A binder for this RNA polymerase sigma factor from Actinomycetota faces a problem of mixed chemistry. The site sets hydrophobic side chains among arginines and lysines, so a partner must cover oily surface without stranding the neighbouring charges. All structures and binding effects described here are computed, and none has been measured.

The target sequence is: MDDALSDVQLLAHVREGDRGALHELFLRHEAWVAARVRRRCADPDVVDEVVQDTFLTVWRSADRYSGSGDVAAWIWGIAIRTLLHRLRPRKSVLHRLTHLRTEHDPSAEEAVLERLEHSDAGRALARLSPELRAVVQATVLDGLTTREAATLLGIPAGTVKSRMSRARTELKEALL

The starting binder, a three-helix protein of 68 residues, is: MSEELKEEFRDALIRLADKLEERIDPDDDGDERPFIRAIFIIGSVIKRIDRVSAEEARELIAEIREYL

Predicted starting complex, target first:
Amino acid sequence: MDDALSDVQLLAHVREGDRGALHELFLRHEAWVAARVRRRCADPDVVDEVVQDTFLTVWRSADRYSGSGDVAAWIWGIAIRTLLHRLRPRKSVLHRLTHLRTEHDPSAEEAVLERLEHSDAGRALARLSPELRAVVQATVLDGLTTREAATLLGIPAGTVKSRMSRARTELKEALL
Amino acid sequence: MSEELKEEFRDALIRLADKLEERIDPDDDGDERPFIRAIFIIGSVIKRIDRVSAEEARELIAEIREYL
Repeated sequence: MDDALSDVQLLAHVREGDRGALHELFLRHEAWVAARVRRRCADPDVVDEVVQDTFLTVWRSADRYSGSGDVAAWIWGIAIRTLLHRLRPRKSVLHRLTHLRTEHDPSAEEAVLERLEHSDAGRALARLSPELRAVVQATVLDGLTTREAATLLGIPAGTVKSRMSRARTELKEALL
Repeated sequence: MSEELKEEFRDALIRLADKLEERIDPDDDGDERPFIRAIFIIGSVIKRIDRVSAEEARELIAEIREYL
């Protein structure tokens, strides 16, 4: 008789190679995982691939579950990392774009010395309103979290988020 | 580089930026930072597109298309 096994019990069976236990975890969790992935990615083929790769990773990494915490949260952690990996350009593309320069590129030290005042980024930032520029500077340039930037600037965290969204749009238009 | 290749490369770069923006999660505070850094890089390349070799442009177009 198959009374509903807990997610933790199902994972223990997955560790032992039980494909039926993996299938049961898939049936329980696939729909909400797909819905959450869909909110982050409009391409249905990518959504399907992320969901399938998530449960392949559950199969291969069931021994990595610590035994504490919510199994659903662990599965979501796998799903979001899988999605971000697929959405990110390959590490080499942005790296090559960063190093794609004239034969007369400045050294790394010279690039730092030229940063905001003469750089394209610095010019685009200067065109933002002071409020938008401040949040981009605190978060992107200084590496603060939304909460830290909110504290530094004396504004609500929601205001940091809304200003970052507006700054993103304006910077894209200025730079692209 | 030819004007045709230059236009192809610019288009690929703009599509890369559009694809990265499409994937921002408005509920995830961390998504805006990497996108803004990416468009600083992409914008710098677009502004200096004449300085890029045809060979590098073709390689990057292929890599960008693979991502898209």

Substitutions are always in the binder, and residues numbered above 68 belong to the target. Each mutant is made from, and compared with, the best sequence so far, called the working design.

The first mutant is L16F+P34D. Binder L16, in helix 1, only grazes target V93 and L97, while P34 in helix 2 has no lasting contact. The predicted effect is positive, and this becomes the working design. F16 rests against R90, V93 and L94, whereas D34 makes no stable contact. The larger ring plausibly fills space that leucine leaves open, though the two changes are not separated.

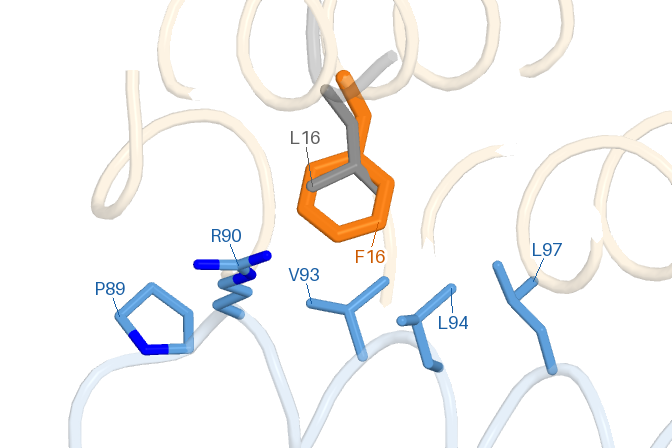
L16F near target R90, V93, L94 and L97, with the old side chain gray, the new one orange and target residues blue. Only one of the repeated predictions is pictured each time, with dashes for its possible hydrogen bonds; only those that persist from model to model count as bonds in the text.

In E21N+L60A+E63D, helix 1's E21 starts out salt-bridged to R168 and K172. In helix 3, L60 lies against R96, L97 and L100, and E63 bonds to S92 and R96. The mutant scores below the working design. N21 still reaches both partners but cannot pair charges, and A60 and D63 lose touch with the target. Any of these losses could contribute.

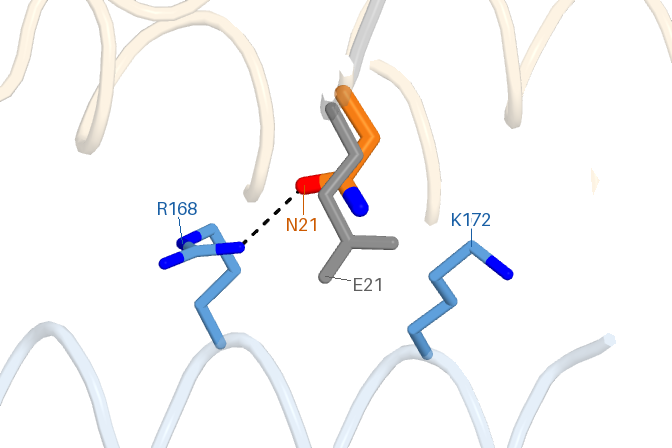
E21N beside target R168 and K172.

A17K+K47E alters an alanine that brushes L176 and a helix 2 lysine that pairs with D120, close to R123. The modelled interaction gets much weaker, and no reliable binding arrangement emerges. Repulsion between E47 and D120, or crowding by K17, is conceivable.

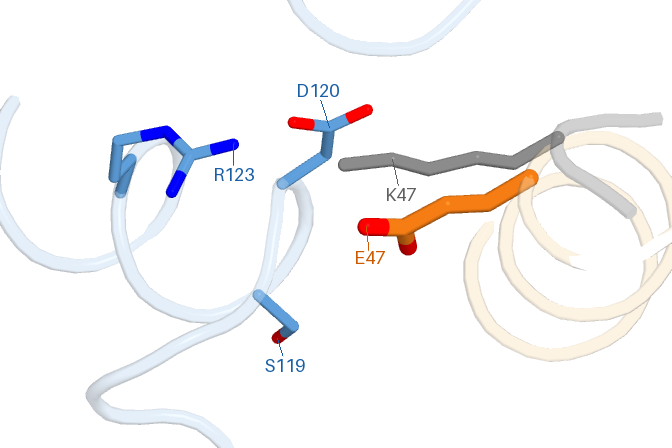
K47E with target S119, D120 and R123.

R48K+E63A replaces the binder's R48, salt-bridged to D120, and E63, the partner of S92 and R96. The prediction is essentially unchanged, so the working design stays. K48 has no persistent contact and A63 only skims V93 and R96. These polar links appear dispensable, although new packing elsewhere, including F16 on L97, may compensate.

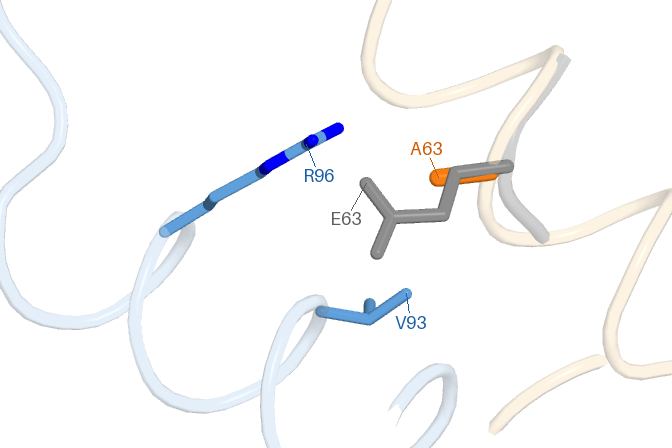
E63A near target V93 and R96, with the old binder superimposed on the new pose.

Next comes F9Y+E32Y+F35W. F9 makes no regular contact, but in helix 2, E32 touches S165 and pairs with R168, and F35 leans on R168 and K172. The predicted effect is strongly negative, with no trustworthy pose. Lost charge and added bulk around R168 are possible causes.

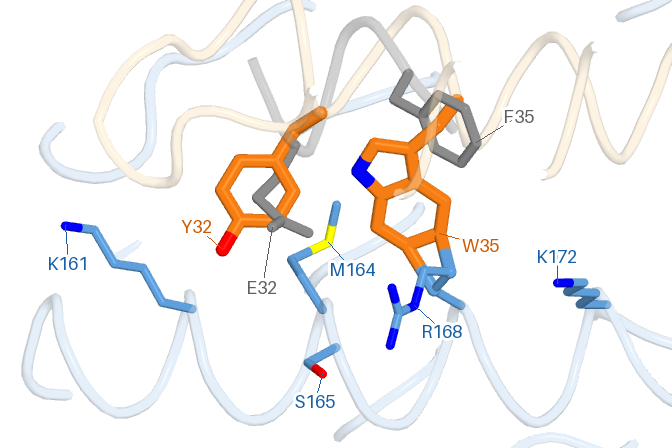
E32Y and F35W near target M164, S165, R168 and K172.

L20I+E32M changes the same glutamate, along with a helix 1 leucine that rests on R90. The modelled interaction weakens. I20 still meets R90, and M32 lies against M164 and R168 without a salt bridge. The binder's D29 also loses its bridge to K161. Hydrophobic contact seems a poor exchange for what glutamate provides.

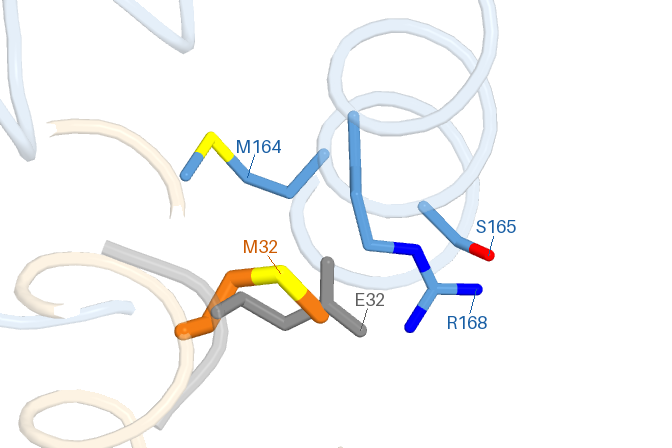
E32M among target M164, S165 and R168.

L20I+L60K pairs that isoleucine substitution with a change to the leucine covering R96, L97 and L100. It scores about level with the working design and is not retained. Neither new residue holds a contact, so neither leucine looks essential. This points toward E32M in the preceding mutant and, since E63A is also tolerated, toward E21N in the earlier triple.

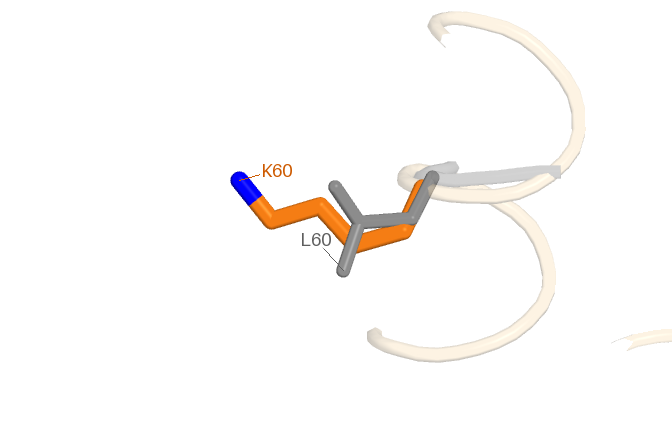
L60K, with the old binder overlaid on the new pose and no target residue near enough to draw.

L13F+E32Q takes helix 1's L13, which touches L97, together with E32, the partner of R168. Here the predicted effect is negative. The binder shifts, F13 has no stable contact, and Q32 offers R168 a hydrogen bond in place of a charge pair. Either change could be responsible.

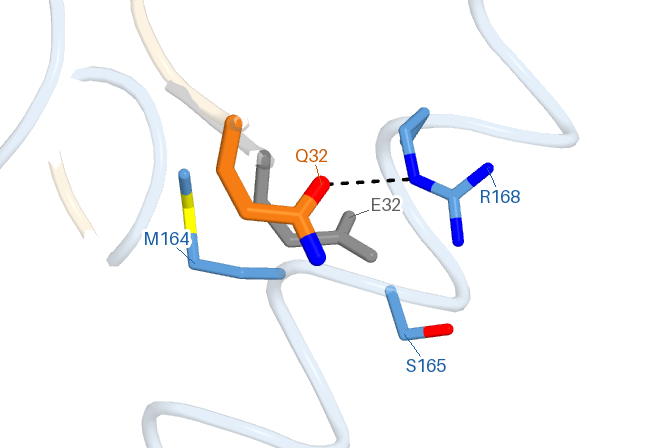
E32Q with target M164, S165 and R168.

D18Y+E32D+F40M involves the salt bridges from D18 to K172 and from E32 to R168, plus helix 2's F40, nestled among A121, L125, L171 and L175. This mutant falls below the working design. Y18 merely rests on K172, D32 keeps its bridge but no longer packs against R168, and M40 exchanges L171 for V140. Charge alone may not suffice at position 32, but the other changes cloud that inference.

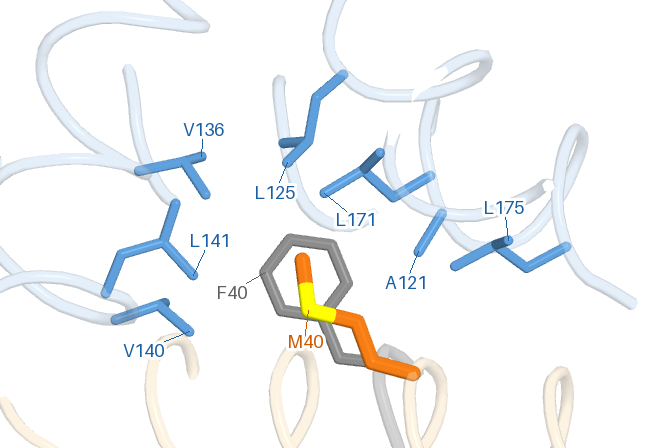
F40M near target A121, L125, V140, L171 and L175.

In E21Q+P26I+K47Y, the original E21 pairs with R168 and K172, loop residue P26 grazes K161, and K47 pairs with D120. The modelled interaction is far weaker. Q21 keeps only a hydrogen bond to K172, I26 remains marginal, and Y47 touches D120 while the neighbouring R48 loses its bridge. Charge pairing disappears in two regions at once, which likely accounts for the drop.

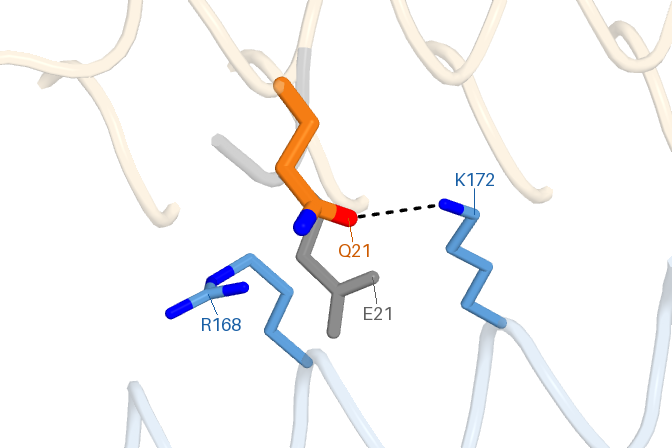
E21Q beside target R168 and K172.

E21R+R33E+R51Q changes E21 again, along with two helix 2 arginines: R33, lying on T139 and V140, and R51, contacting H104. It scores far below the working design and yields no dependable pose. An arginine facing R168 and K172 should be repelled, although the other substitutions may share the blame.

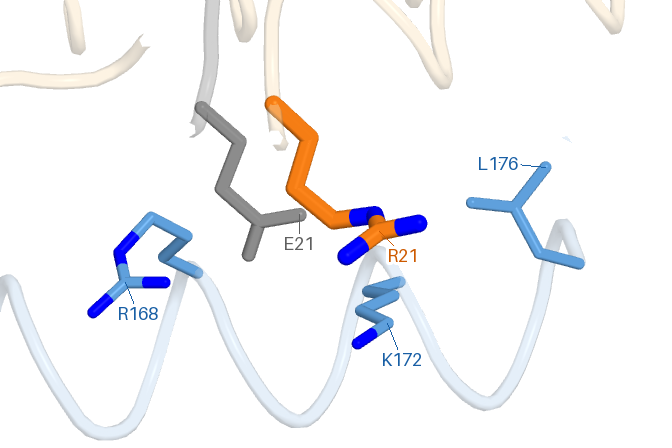
E21R near target R168, K172 and L176.

E7A+R23E+D28E alters two helix 1 residues and a loop residue, none in sustained contact with the target. The modelled interaction gets stronger, and this mutant becomes the working design. E23 forms a salt bridge and a backbone hydrogen bond with R88, while A7 and E28 stay uninvolved. F16 gains L97, and D29 trades its K161 bridge for a hydrogen bond to the T146 backbone. The charge reversal beside R88 is the likeliest cause, but is not tested alone.

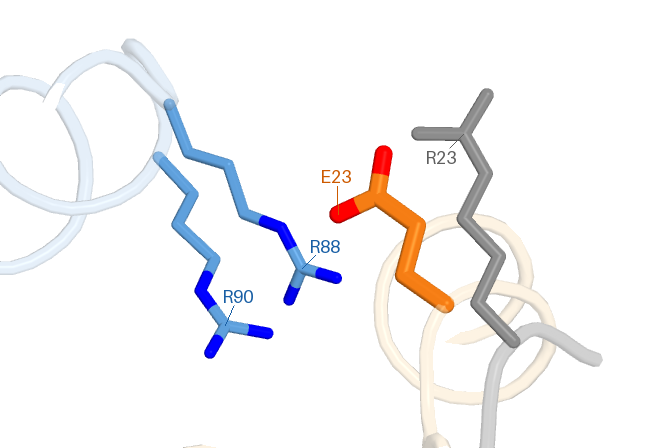
R23E near target R88 and R90.

I36W+F40K+E56F replaces I36, which sits on V140, R168 and L171; F40, in its hydrophobic cluster; and helix 3's E56, touching L100 near E103. The predicted effect is large and negative. The pose moves: W36 contacts V136, V140 and L171, F56 meets R96 and L100, and K40 retains only A121. A charge among leucines is probably costly, and tryptophan may be too bulky.

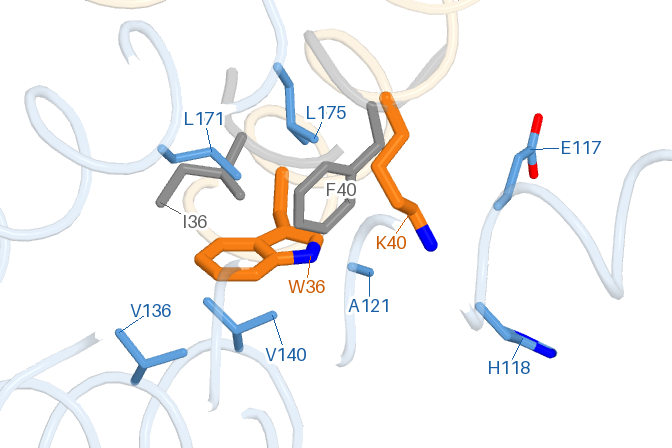
I36W and F40K with target A121, V136, V140, L171 and L175.

E21D+D29N shortens the glutamate paired with R168 and K172 and neutralizes the loop aspartate hydrogen-bonded to T146. The mutant scores far below the working design. D21 preserves both salt bridges but stops packing against R168, and N29 hardly reaches T146. Side-chain length and hydrogen-bond geometry may both matter, though these contacts do not fully explain so large a loss.

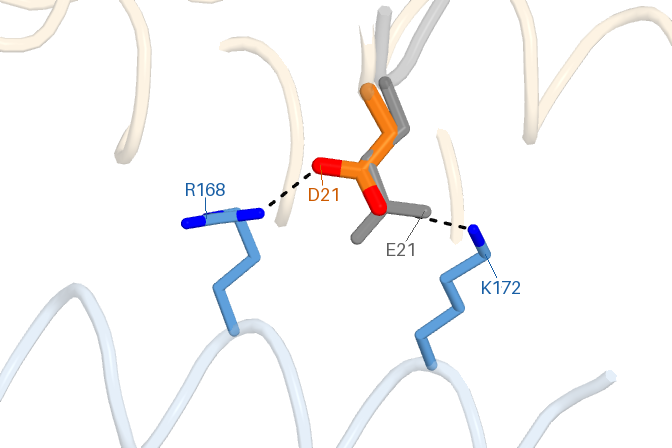
E21D beside target R168 and K172.

D29A+I64L removes that aspartate's bonds to T146 and changes a helix 3 isoleucine resting on V93. The modelled interaction gets weaker. L64 still touches V93, but A29 contacts nothing consistently, and the backbone bond between E23 and R88 disappears. As with D29N, a loosened loop anchor is a reasonable explanation.

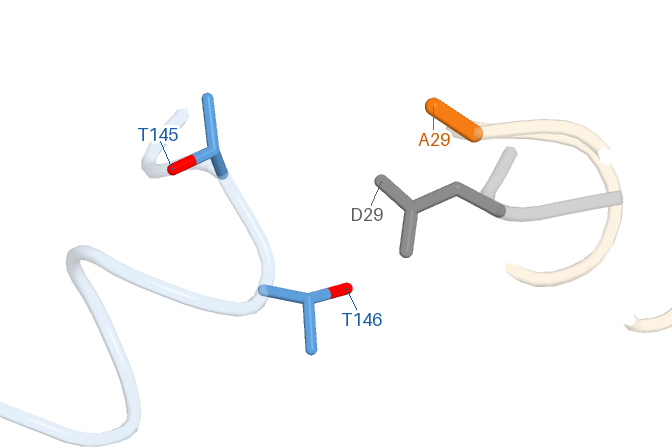
D29A near target T145 and T146.

The best design overall carries L16F+P34D and E7A+R23E+D28E. It scores far above the start, with a confidently predicted interface.

Its sequence is: MSEELKAEFRDALIRFADKLEEEIDPDEDGDERDFIRAIFIIGSVIKRIDRVSAEEARELIAEIREYL

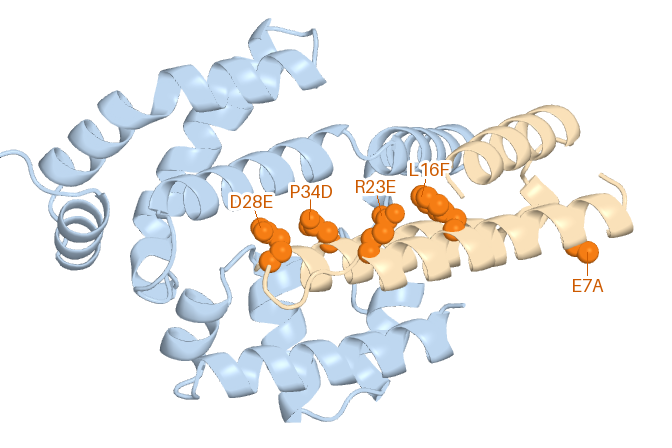
The final complex, with the target pale blue, the binder pale orange and side chains differing from the start as orange spheres.

The predictions favor a hydrophobic binder face bordered by well-placed acids. Binder I36, I39 and F40 cover the target patch formed by L125, V140, L171 and L175, while an aromatic ring at 16 suits V93, L94 and L97. Glutamates at 21 and 32 serve R168, with E21 also reaching K172; glutamate at 23 meets R88, and aspartate at 29 holds T146. Lysine at 47, facing D120, is worth keeping, whereas positions 20, 48, 60 and 63 appear more forgiving. Because every mutant combines substitutions, these assignments remain inferences. The modelled results argue against neutralizing, reversing or shortening the acids around R168, crowding that region with larger rings, removing the aspartate at 29, or putting a charge at 40.